# Mutating a minibinder against an Amphi-Trp domain-containing protein

The target was an Amphi-Trp domain-containing protein from Saccharothrix.

Target sequence: MTELVEQAAPTRSTLPWSAEQFAGLMRELAVVEAPRLFALVEEYGEAEDARVAGYGLAYEDRADVNSVEGDFQLHSQSAESARMLFEISSRSTGVQRVHVVWVDER

Starting binder sequence: PRVEEDRDPLGRLVLSIVDEIDERAAAVQRRTLERHPPPVDADELVADIRRNKERAGVPATADLMLAVDEDGGYDYIIRYR

The predicted pose of the binder on its target:
């Protein structure tokens, strides 16, 4: 009864995570997989006024935008694609142009 | 339902569908598009969206506009009245 075998566990995946380890794992997983946050900003006139129409999440292969006022939803392949479609859909509203503004940049 | 056609700056076919869509109908449309990847034929995509609305049985007062690229990828916007 004196055998002390220092064998690595087969993998850490076969053992329960501690609460602290699991919390850290969840935070890192959320950070790694997080989309980028952007806004669709309407320009009125020539830089005379602006309005945030909605906020979007840009993933690698799609972007989804929800309206600030609850008046639209937009689903697209990218933030720039979303900008273009929203701009077309806004032709009758007096919007001069629509911009993608990345909120998560410093 | 009426369909209006246009082109965006990238030359994609833009379809405006004056149709009734609410939030429940929008969720059903999203699931339909995920289960049935868009065909290159814009008319079939529109038909899929309408069948999904009918299956949900929820009237909608929202407008739908789609931009369909040449490989069958698409964007869409739902505007609520």
């Amino acid at each position: 009864m004196t055998e002390l075998v220092e064998q690595a566990a087969p993998t850490r995946s076969t053992l329960p995570w501690s609460a602290e380890q699991f919390a850290g794992l969840m935070r890192e997983l959320a950070v790694v997989e997080a989309p980028r946050l952007f806004a669709l900003v309407e320009e009125y006139g020539e830089a005379e006024d602006a309005r945030v129409a909605g906020y979007g999440l840009a993933y690698e292969d799609r972007a989804d935008v929800n309206s600030v006022e609850g008046d639209f939803q937009l689903h697209s392949q990218s933030a720039e694609s979303a900008r273009m479609l929203f701009e077309i859909s806004s032709r009758s509203t007096g919007v001069q142009r629509v911009h993608v503004v990345w909120v998560d940049e410093r | 339902p009426r369909v209006e056609e246009d082109r965006d700056p990238l030359g994609r076919l833009v379809l405006s569908i004056v149709d009734e869509i609410d939030e429940r109908a929008a969720a059903v449309q999203r699931r339909t598009l995920e289960r049935h990847p868009p065909p290159v034929d814009a008319d079939e995509l529109v038909a899929d969206i309408r069948r999904n609305k009918e299956r949900a049985g929820v009237p909608a007062t929202a407008d739908l506009m789609l931009a369909v690229d040449e490989d069958g990828g698409y964007d869409y916007i739902i505007r609520y009245r």

All structures and outcomes were computed predictions, and none was tested by experiment.

## Isoleucine 77 to tyrosine

Mutating isoleucine 77 to tyrosine, in the binder's fourth strand, was predicted to be strongly deleterious. Ile77 had nestled against the target's Phe72, Leu74, Leu85, Phe86 and Ser89, whereas the mutant could not be placed with confidence. A long, hydroxyl-tipped ring probably fitted this largely hydrophobic patch less well.

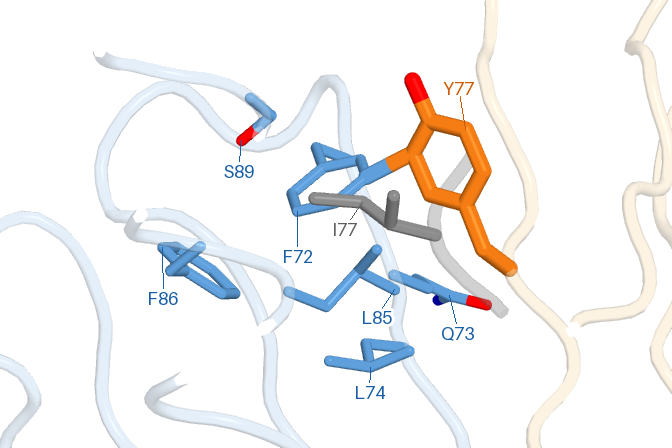
Isoleucine 77 to tyrosine near target Phe72, Leu74 and Phe86, with the old side chain gray, the new one orange and target residues blue. Each close-up shows one of several predicted models, with close polar atoms joined by dashes; the text counts only contacts that most of the models share.

## Glutamate 23 to asparagine and isoleucine 77 to valine

Combining glutamate 23 to asparagine with isoleucine 77 to valine gave a poorer predicted binder, with no reliable pose. Glu23, in the binder's first helix, had made no steady target contact. Suspicion therefore fell on the shorter valine underfilling the hydrophobic patch, although the mutations were not separated.

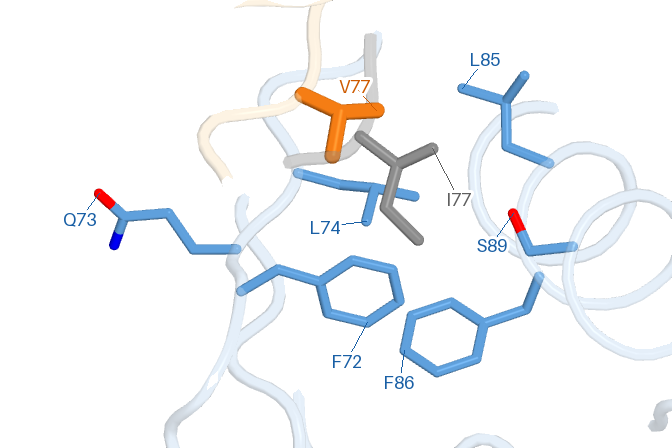
Isoleucine 77 to valine among target Phe72, Leu74, Leu85 and Phe86.

## Aspartate 75 to leucine

With aspartate 75 to leucine, the modelled interface deteriorated sharply. From the binder's fourth strand, Asp75 had touched target Ser76 and hydrogen-bonded to target Ser81 and Gln77, including the latter's backbone. A leucine side chain cannot form such bonds, which may explain why no convincing complex emerged.

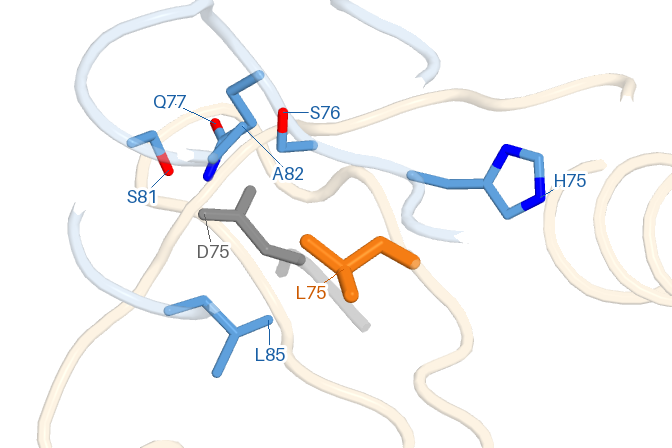
Aspartate 75 to leucine, overlaid on the earlier pose beside target Ser76, Gln77 and Ser81.

## Methionine 65 to asparagine

Changing methionine 65 to asparagine, in the binder's third strand, was predicted to be harmful. Met65 had lain against Leu85, Ile88 and Ser89 on the target's helix, and the mutant's placement was uncertain. A polar amide was plausibly a poor partner for this mostly nonpolar surface.

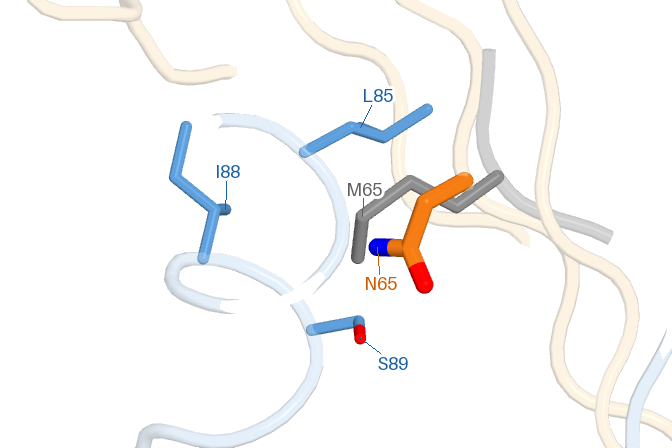
Methionine 65 to asparagine opposite target Leu85, Ile88 and Ser89.

## Aspartate 75 to threonine

The modelled interaction got weaker on mutating aspartate 75 to threonine, and no dependable pose was found. Although polar, threonine is uncharged and has less reach, so it may have failed to reproduce aspartate's hydrogen bonds to target Gln77 and Ser81. The starting design remained the running best.

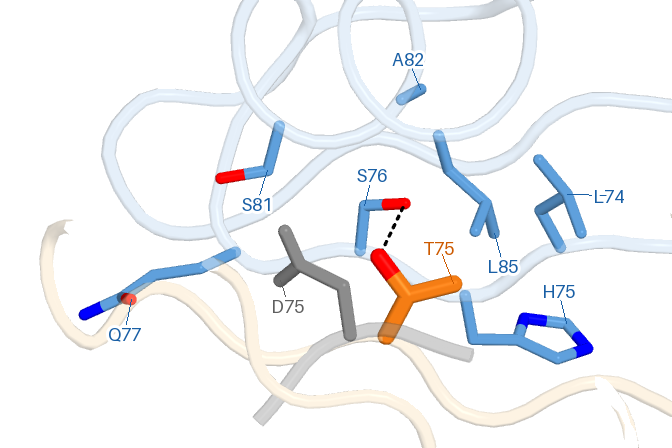
Aspartate 75 to threonine near target Ser76, Gln77 and Ser81.

## Methionine 65 to threonine and isoleucine 78 to phenylalanine

Together, methionine 65 to threonine and isoleucine 78 to phenylalanine were predicted to be beneficial, and both were carried forward in the running best. Binder Thr65 still met target Leu85 and Ser89 but no longer reached Ile88. Phe78, in the binder's fourth strand, preserved the backbone hydrogen bond to target Gln73.

Nearby, binder Arg79 gained hydrogen bonds to the backbone of target Phe86 and Ser89, binder Tyr80 reached target Gly70, and binder Ile77 lost touch with target Ser89. The end of the strand may have settled more favorably, but neither mutation could be credited alone.

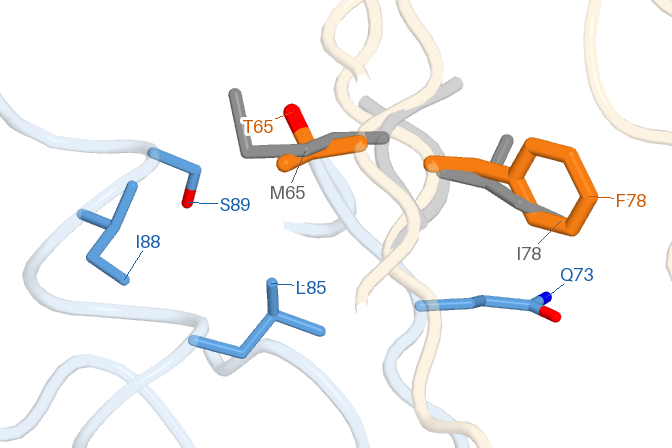
Methionine 65 to threonine and isoleucine 78 to phenylalanine, with target Gln73, Leu85, Ile88 and Ser89.

## Glycine 57 to aspartate

The loop mutation glycine 57 to aspartate was predicted to be neutral and was not kept. Neither residue made steady contact with the target, which probably explained the tolerance. Binder Arg79 lost its hydrogen bond to target Ser90 at no evident cost.

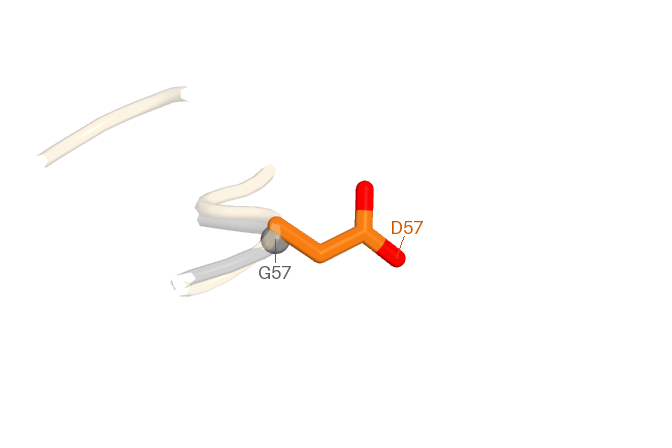
Glycine 57 to aspartate, with no target residue close enough to draw.

## Aspartate 6 to phenylalanine and isoleucine 77 to leucine

A design carrying aspartate 6 to phenylalanine and isoleucine 77 to leucine was a far poorer predicted binder and lacked a trustworthy pose. Asp6, in the binder's first strand, had formed a salt bridge with target Arg91, while binder Ile77 had occupied the hydrophobic patch. On this evidence alone, either the lost charge or leucine's different branching could have been responsible.

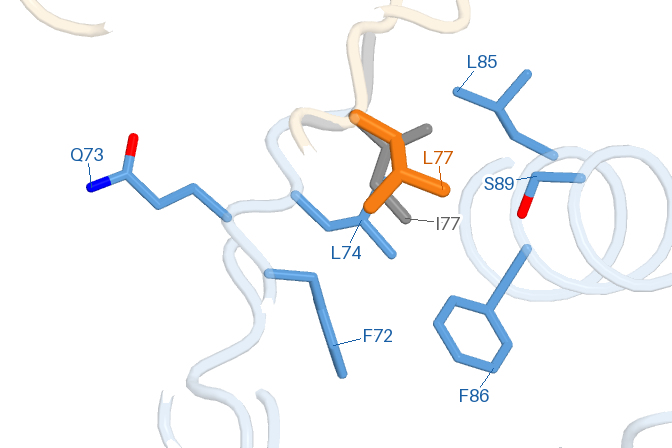
Isoleucine 77 to leucine among target Phe72, Leu74, Leu85 and Phe86.

## Asparagine 52 to aspartate

Mutating asparagine 52 to aspartate, in the binder's second helix, was predicted to be very harmful. Asn52 had only grazed target His75, yet the mutant could not be positioned reliably. So slight a contact did not explain the result, though the new charge may have been poorly accommodated.

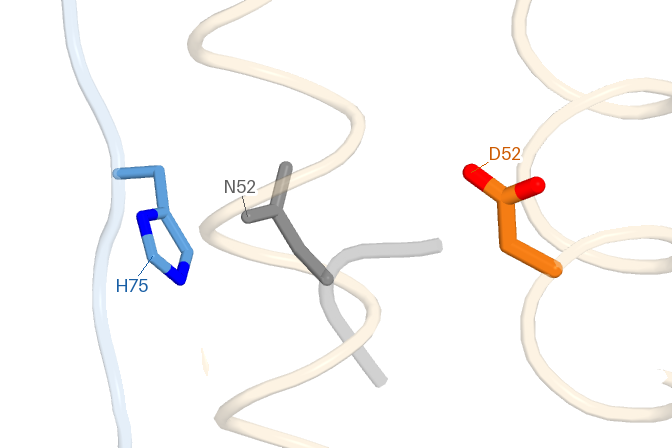
Asparagine 52 to aspartate, superimposed on the earlier pose near target His75.

## Alanine 56 to valine and phenylalanine 78 to isoleucine

The modelled interface deteriorated when alanine 56 to valine accompanied the reversion of phenylalanine 78 to isoleucine. Ala56, in the binder's second helix, had brushed target Gln73; valine made no steady contact. Binder Ile78 kept the backbone bond to that glutamine.

Binder Arg12 and Tyr80 gained contacts with target Ser81 and Gln73, respectively. However, binder Asp8 parted from target Ile88, binder Thr65 from target Leu85, and binder Arg79 from the backbone of target Phe86. The losses apparently outweighed the gains, and either mutation could have caused them.

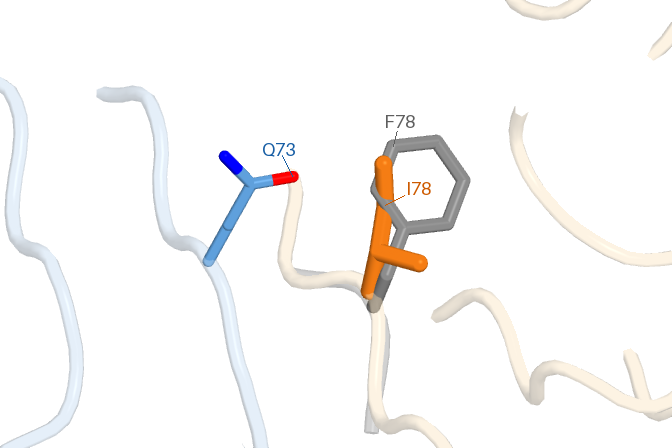
Phenylalanine 78 to isoleucine beside target Gln73.

## Alanine 56 to lysine and phenylalanine 78 to tyrosine

Pairing alanine 56 to lysine with phenylalanine 78 to tyrosine made the modelled interaction much weaker. Binder Lys56 reached target His75, and binder Tyr78 retained the backbone bond to target Gln73. Binder Pro9 and Tyr80 gained packing, while binder Asp8 left target Ile88 and binder Arg79 lost its bond to the backbone of target Ser89. These mixed changes did not clearly account for so large a decline.

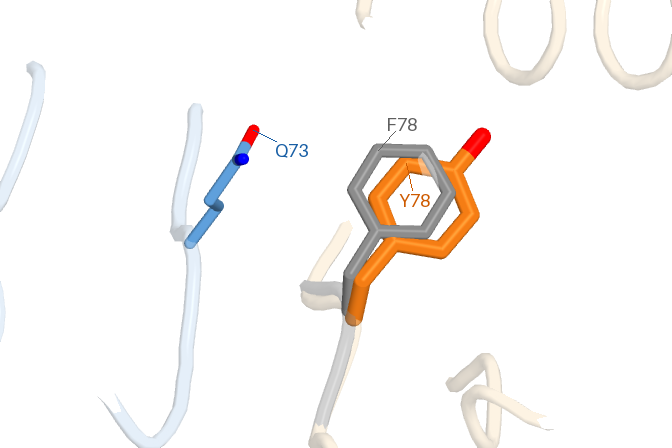
Phenylalanine 78 to tyrosine next to target Gln73.

## Arginine 12 to lysine and phenylalanine 78 to tyrosine

Arginine 12 to lysine, together with phenylalanine 78 to tyrosine, was predicted to be strongly deleterious. In the binder's second strand, Arg12 had skimmed target Gln77, Ser81 and Met84, whereas lysine hydrogen-bonded to Ser81. Binder Tyr78 kept its backbone bond, and the contacts offered no explanation. Both designs containing Tyr78 fared badly, which suggested, without isolating it, that the added hydroxyl was unfavorable.

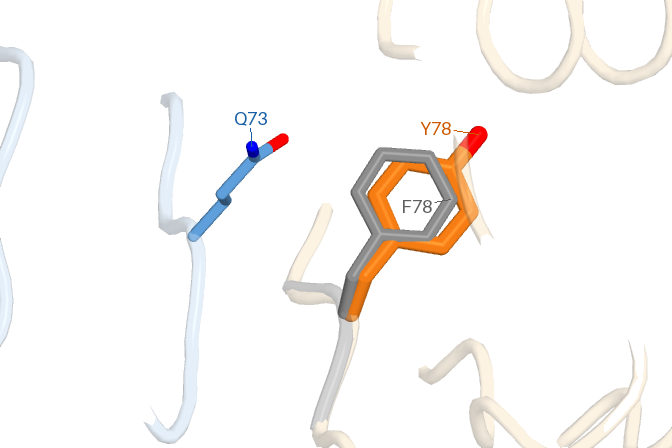
Phenylalanine 78 to tyrosine, shown with target Gln73.

## Aspartate 75 to tyrosine

Changing aspartate 75 to tyrosine produced a much poorer predicted binder whose placement was uncertain. The bulky ring probably could not replace the compact carboxylate's hydrogen bonds to target Gln77 and Ser81. As with leucine and threonine, the site seemed to favor aspartate's particular size and chemistry.

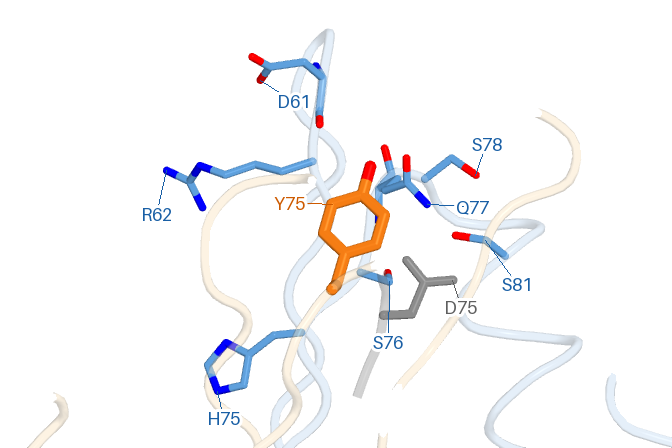
Aspartate 75 to tyrosine, overlaid on the earlier pose near target Ser76, Gln77 and Ser81.

## Isoleucine 77 to tyrosine, alongside Thr65 and Phe78

Repeated on the running best, isoleucine 77 to tyrosine was predicted to be harmful. This time a pose was obtained, in which tyrosine touched target Phe72, Leu74 and Leu85 and hydrogen-bonded to Ser89, but missed Phe86. Binder Arg79 also lost target Phe86, while gaining a salt bridge to target Asp71, and binder Thr65 lost target Ser89. The new polar contacts apparently did not repay the disturbed packing.

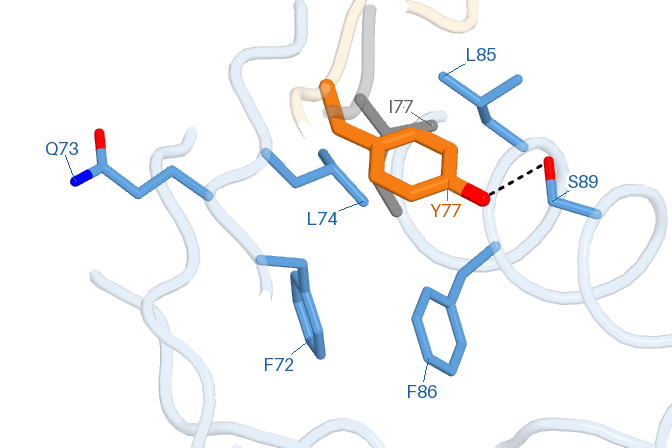
Isoleucine 77 to tyrosine among target Phe72, Leu74, Leu85, Phe86 and Ser89.

## Tyrosine 76 to leucine and arginine 79 to phenylalanine

With tyrosine 76 to leucine and arginine 79 to phenylalanine, both in the binder's fourth strand, the modelled interface deteriorated severely. Tyr76 had rested against target His75 and paired with its backbone, while Arg79 had engaged target Phe86, Ser89 and Ser90. No credible pose remained. Losing either the tyrosine ring or the arginine's hydrogen-bond donors could have contributed.

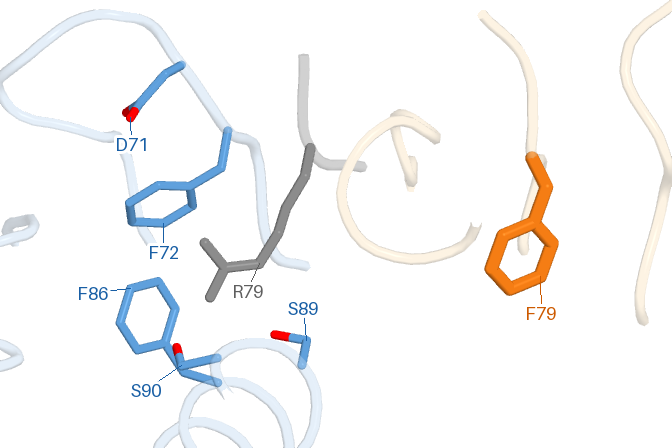
Arginine 79 to phenylalanine, placed on the earlier pose near target Phe86, Ser89 and Ser90.

## Leucine 10 to glutamate

Mutating leucine 10 to glutamate, in a binder loop, was predicted to be harmless, but the running best was unchanged. Both side chains leaned on target Met84. Glutamate's methylene groups could presumably supply that contact while its charge stayed exposed to water.

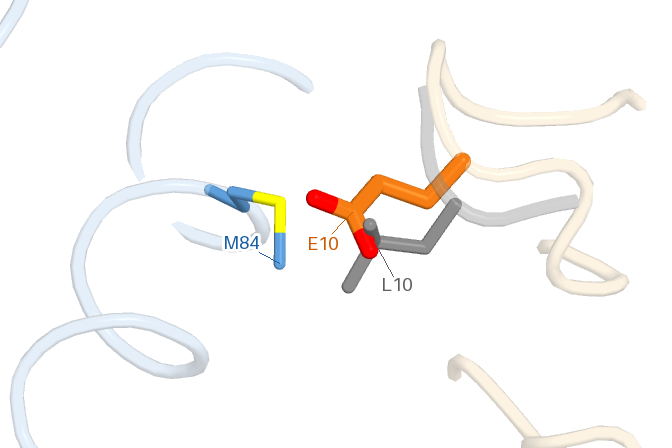
Leucine 10 to glutamate beside target Met84.

## Alanine 56 to glycine

The modelled interaction became far weaker with alanine 56 to glycine, and the binder had no well-defined placement. Alanine's faint contact with target Gln73 hardly explained this. Glycine tends to destabilize helices, so the binder's second helix may have suffered.

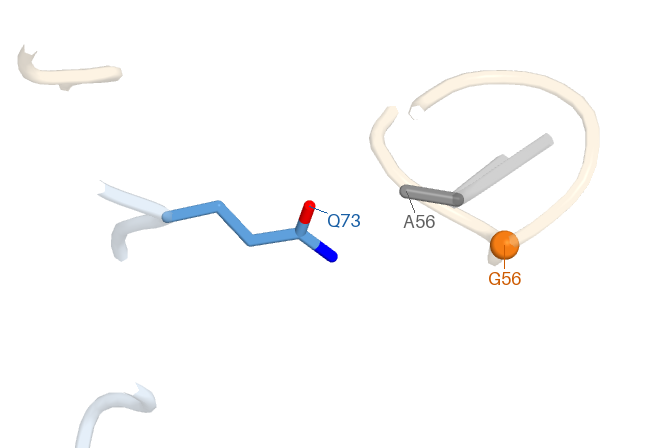
Alanine 56 to glycine, superimposed on the earlier pose beside target Gln73.

## Tyrosine 76 to arginine

Tyrosine 76 to arginine was predicted to be highly deleterious, leaving no reliable pose. Arginine could in principle keep the backbone bond to target His75, so the loss of the aromatic ring against that histidine, or the added charge, was a likelier cause. The earlier design with leucine here had also lacked the ring.

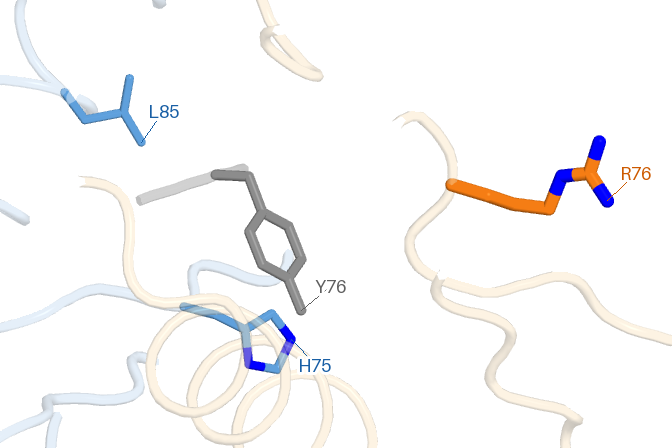
Tyrosine 76 to arginine, overlaid on the earlier pose near target His75 and Leu85.

## Aspartate 6 to phenylalanine

On its own, aspartate 6 to phenylalanine gave a far better predicted binder and became the running best. The salt bridge to target Arg91 gave way to packing against target Ile88, and binder Arg79 lost its hydrogen bond to target Ser90. Covering a hydrophobic side chain was probably worth more than an ion pair competing with water. This result also implicated isoleucine 77 to leucine in the decline of the earlier double mutant.

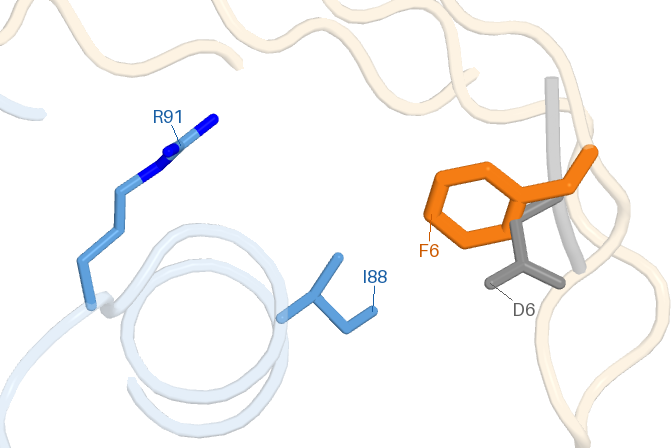
Aspartate 6 to phenylalanine with target Ile88 and Arg91.

## The design with Phe6, Thr65 and Phe78

The best design overall combined aspartate 6 to phenylalanine, methionine 65 to threonine and isoleucine 78 to phenylalanine. It was a far better predicted binder than the starting design, with a confidently modelled interface.

Final sequence: PRVEEFRDPLGRLVLSIVDEIDERAAAVQRRTLERHPPPVDADELVADIRRNKERAGVPATADLTLAVDEDGGYDYIFRYR

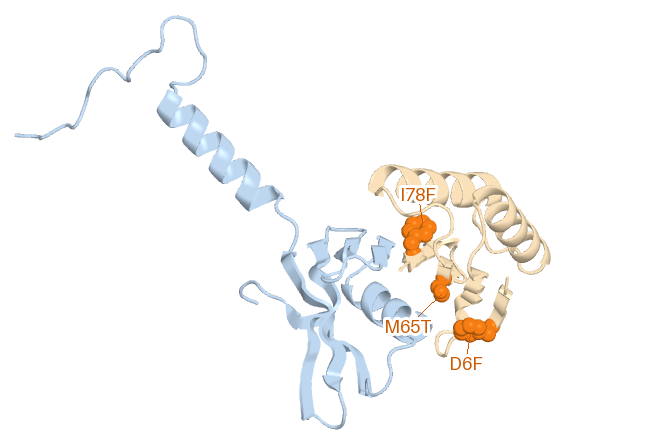
The whole final complex, with the target pale blue, the binder pale orange and side chains that differ from the start as orange spheres.

The predictions favored a binder whose fourth strand and following loop paired, through the backbones of Tyr76, Phe78 and Tyr80, with target His75, Gln73 and Asp71. Along that binder strand, they preferred aspartate at 75 for hydrogen bonding, tyrosine at 76 against target His75, and isoleucine at 77 in the hydrophobic patch. Phenylalanine at 78 and a hydrogen-bonding arginine at 79 were also favored, though only double mutants tested them.

Against the target's helix, the clearest predicted gain came from a hydrophobic ring at binder position 6 meeting target Ile88. Threonine served at binder position 65 in the company of Phe78, and binder loop positions 10 and 57 tolerated acidic residues.

The predictions argued against giving the binder leucine, threonine or tyrosine at 75, arginine at 76, asparagine at 65 or tyrosine at 77, and probably valine or leucine at 77 and tyrosine at 78. They also favored keeping binder Asn52 and Ala56, where aspartate and glycine, respectively, were very costly despite the light contacts at stake.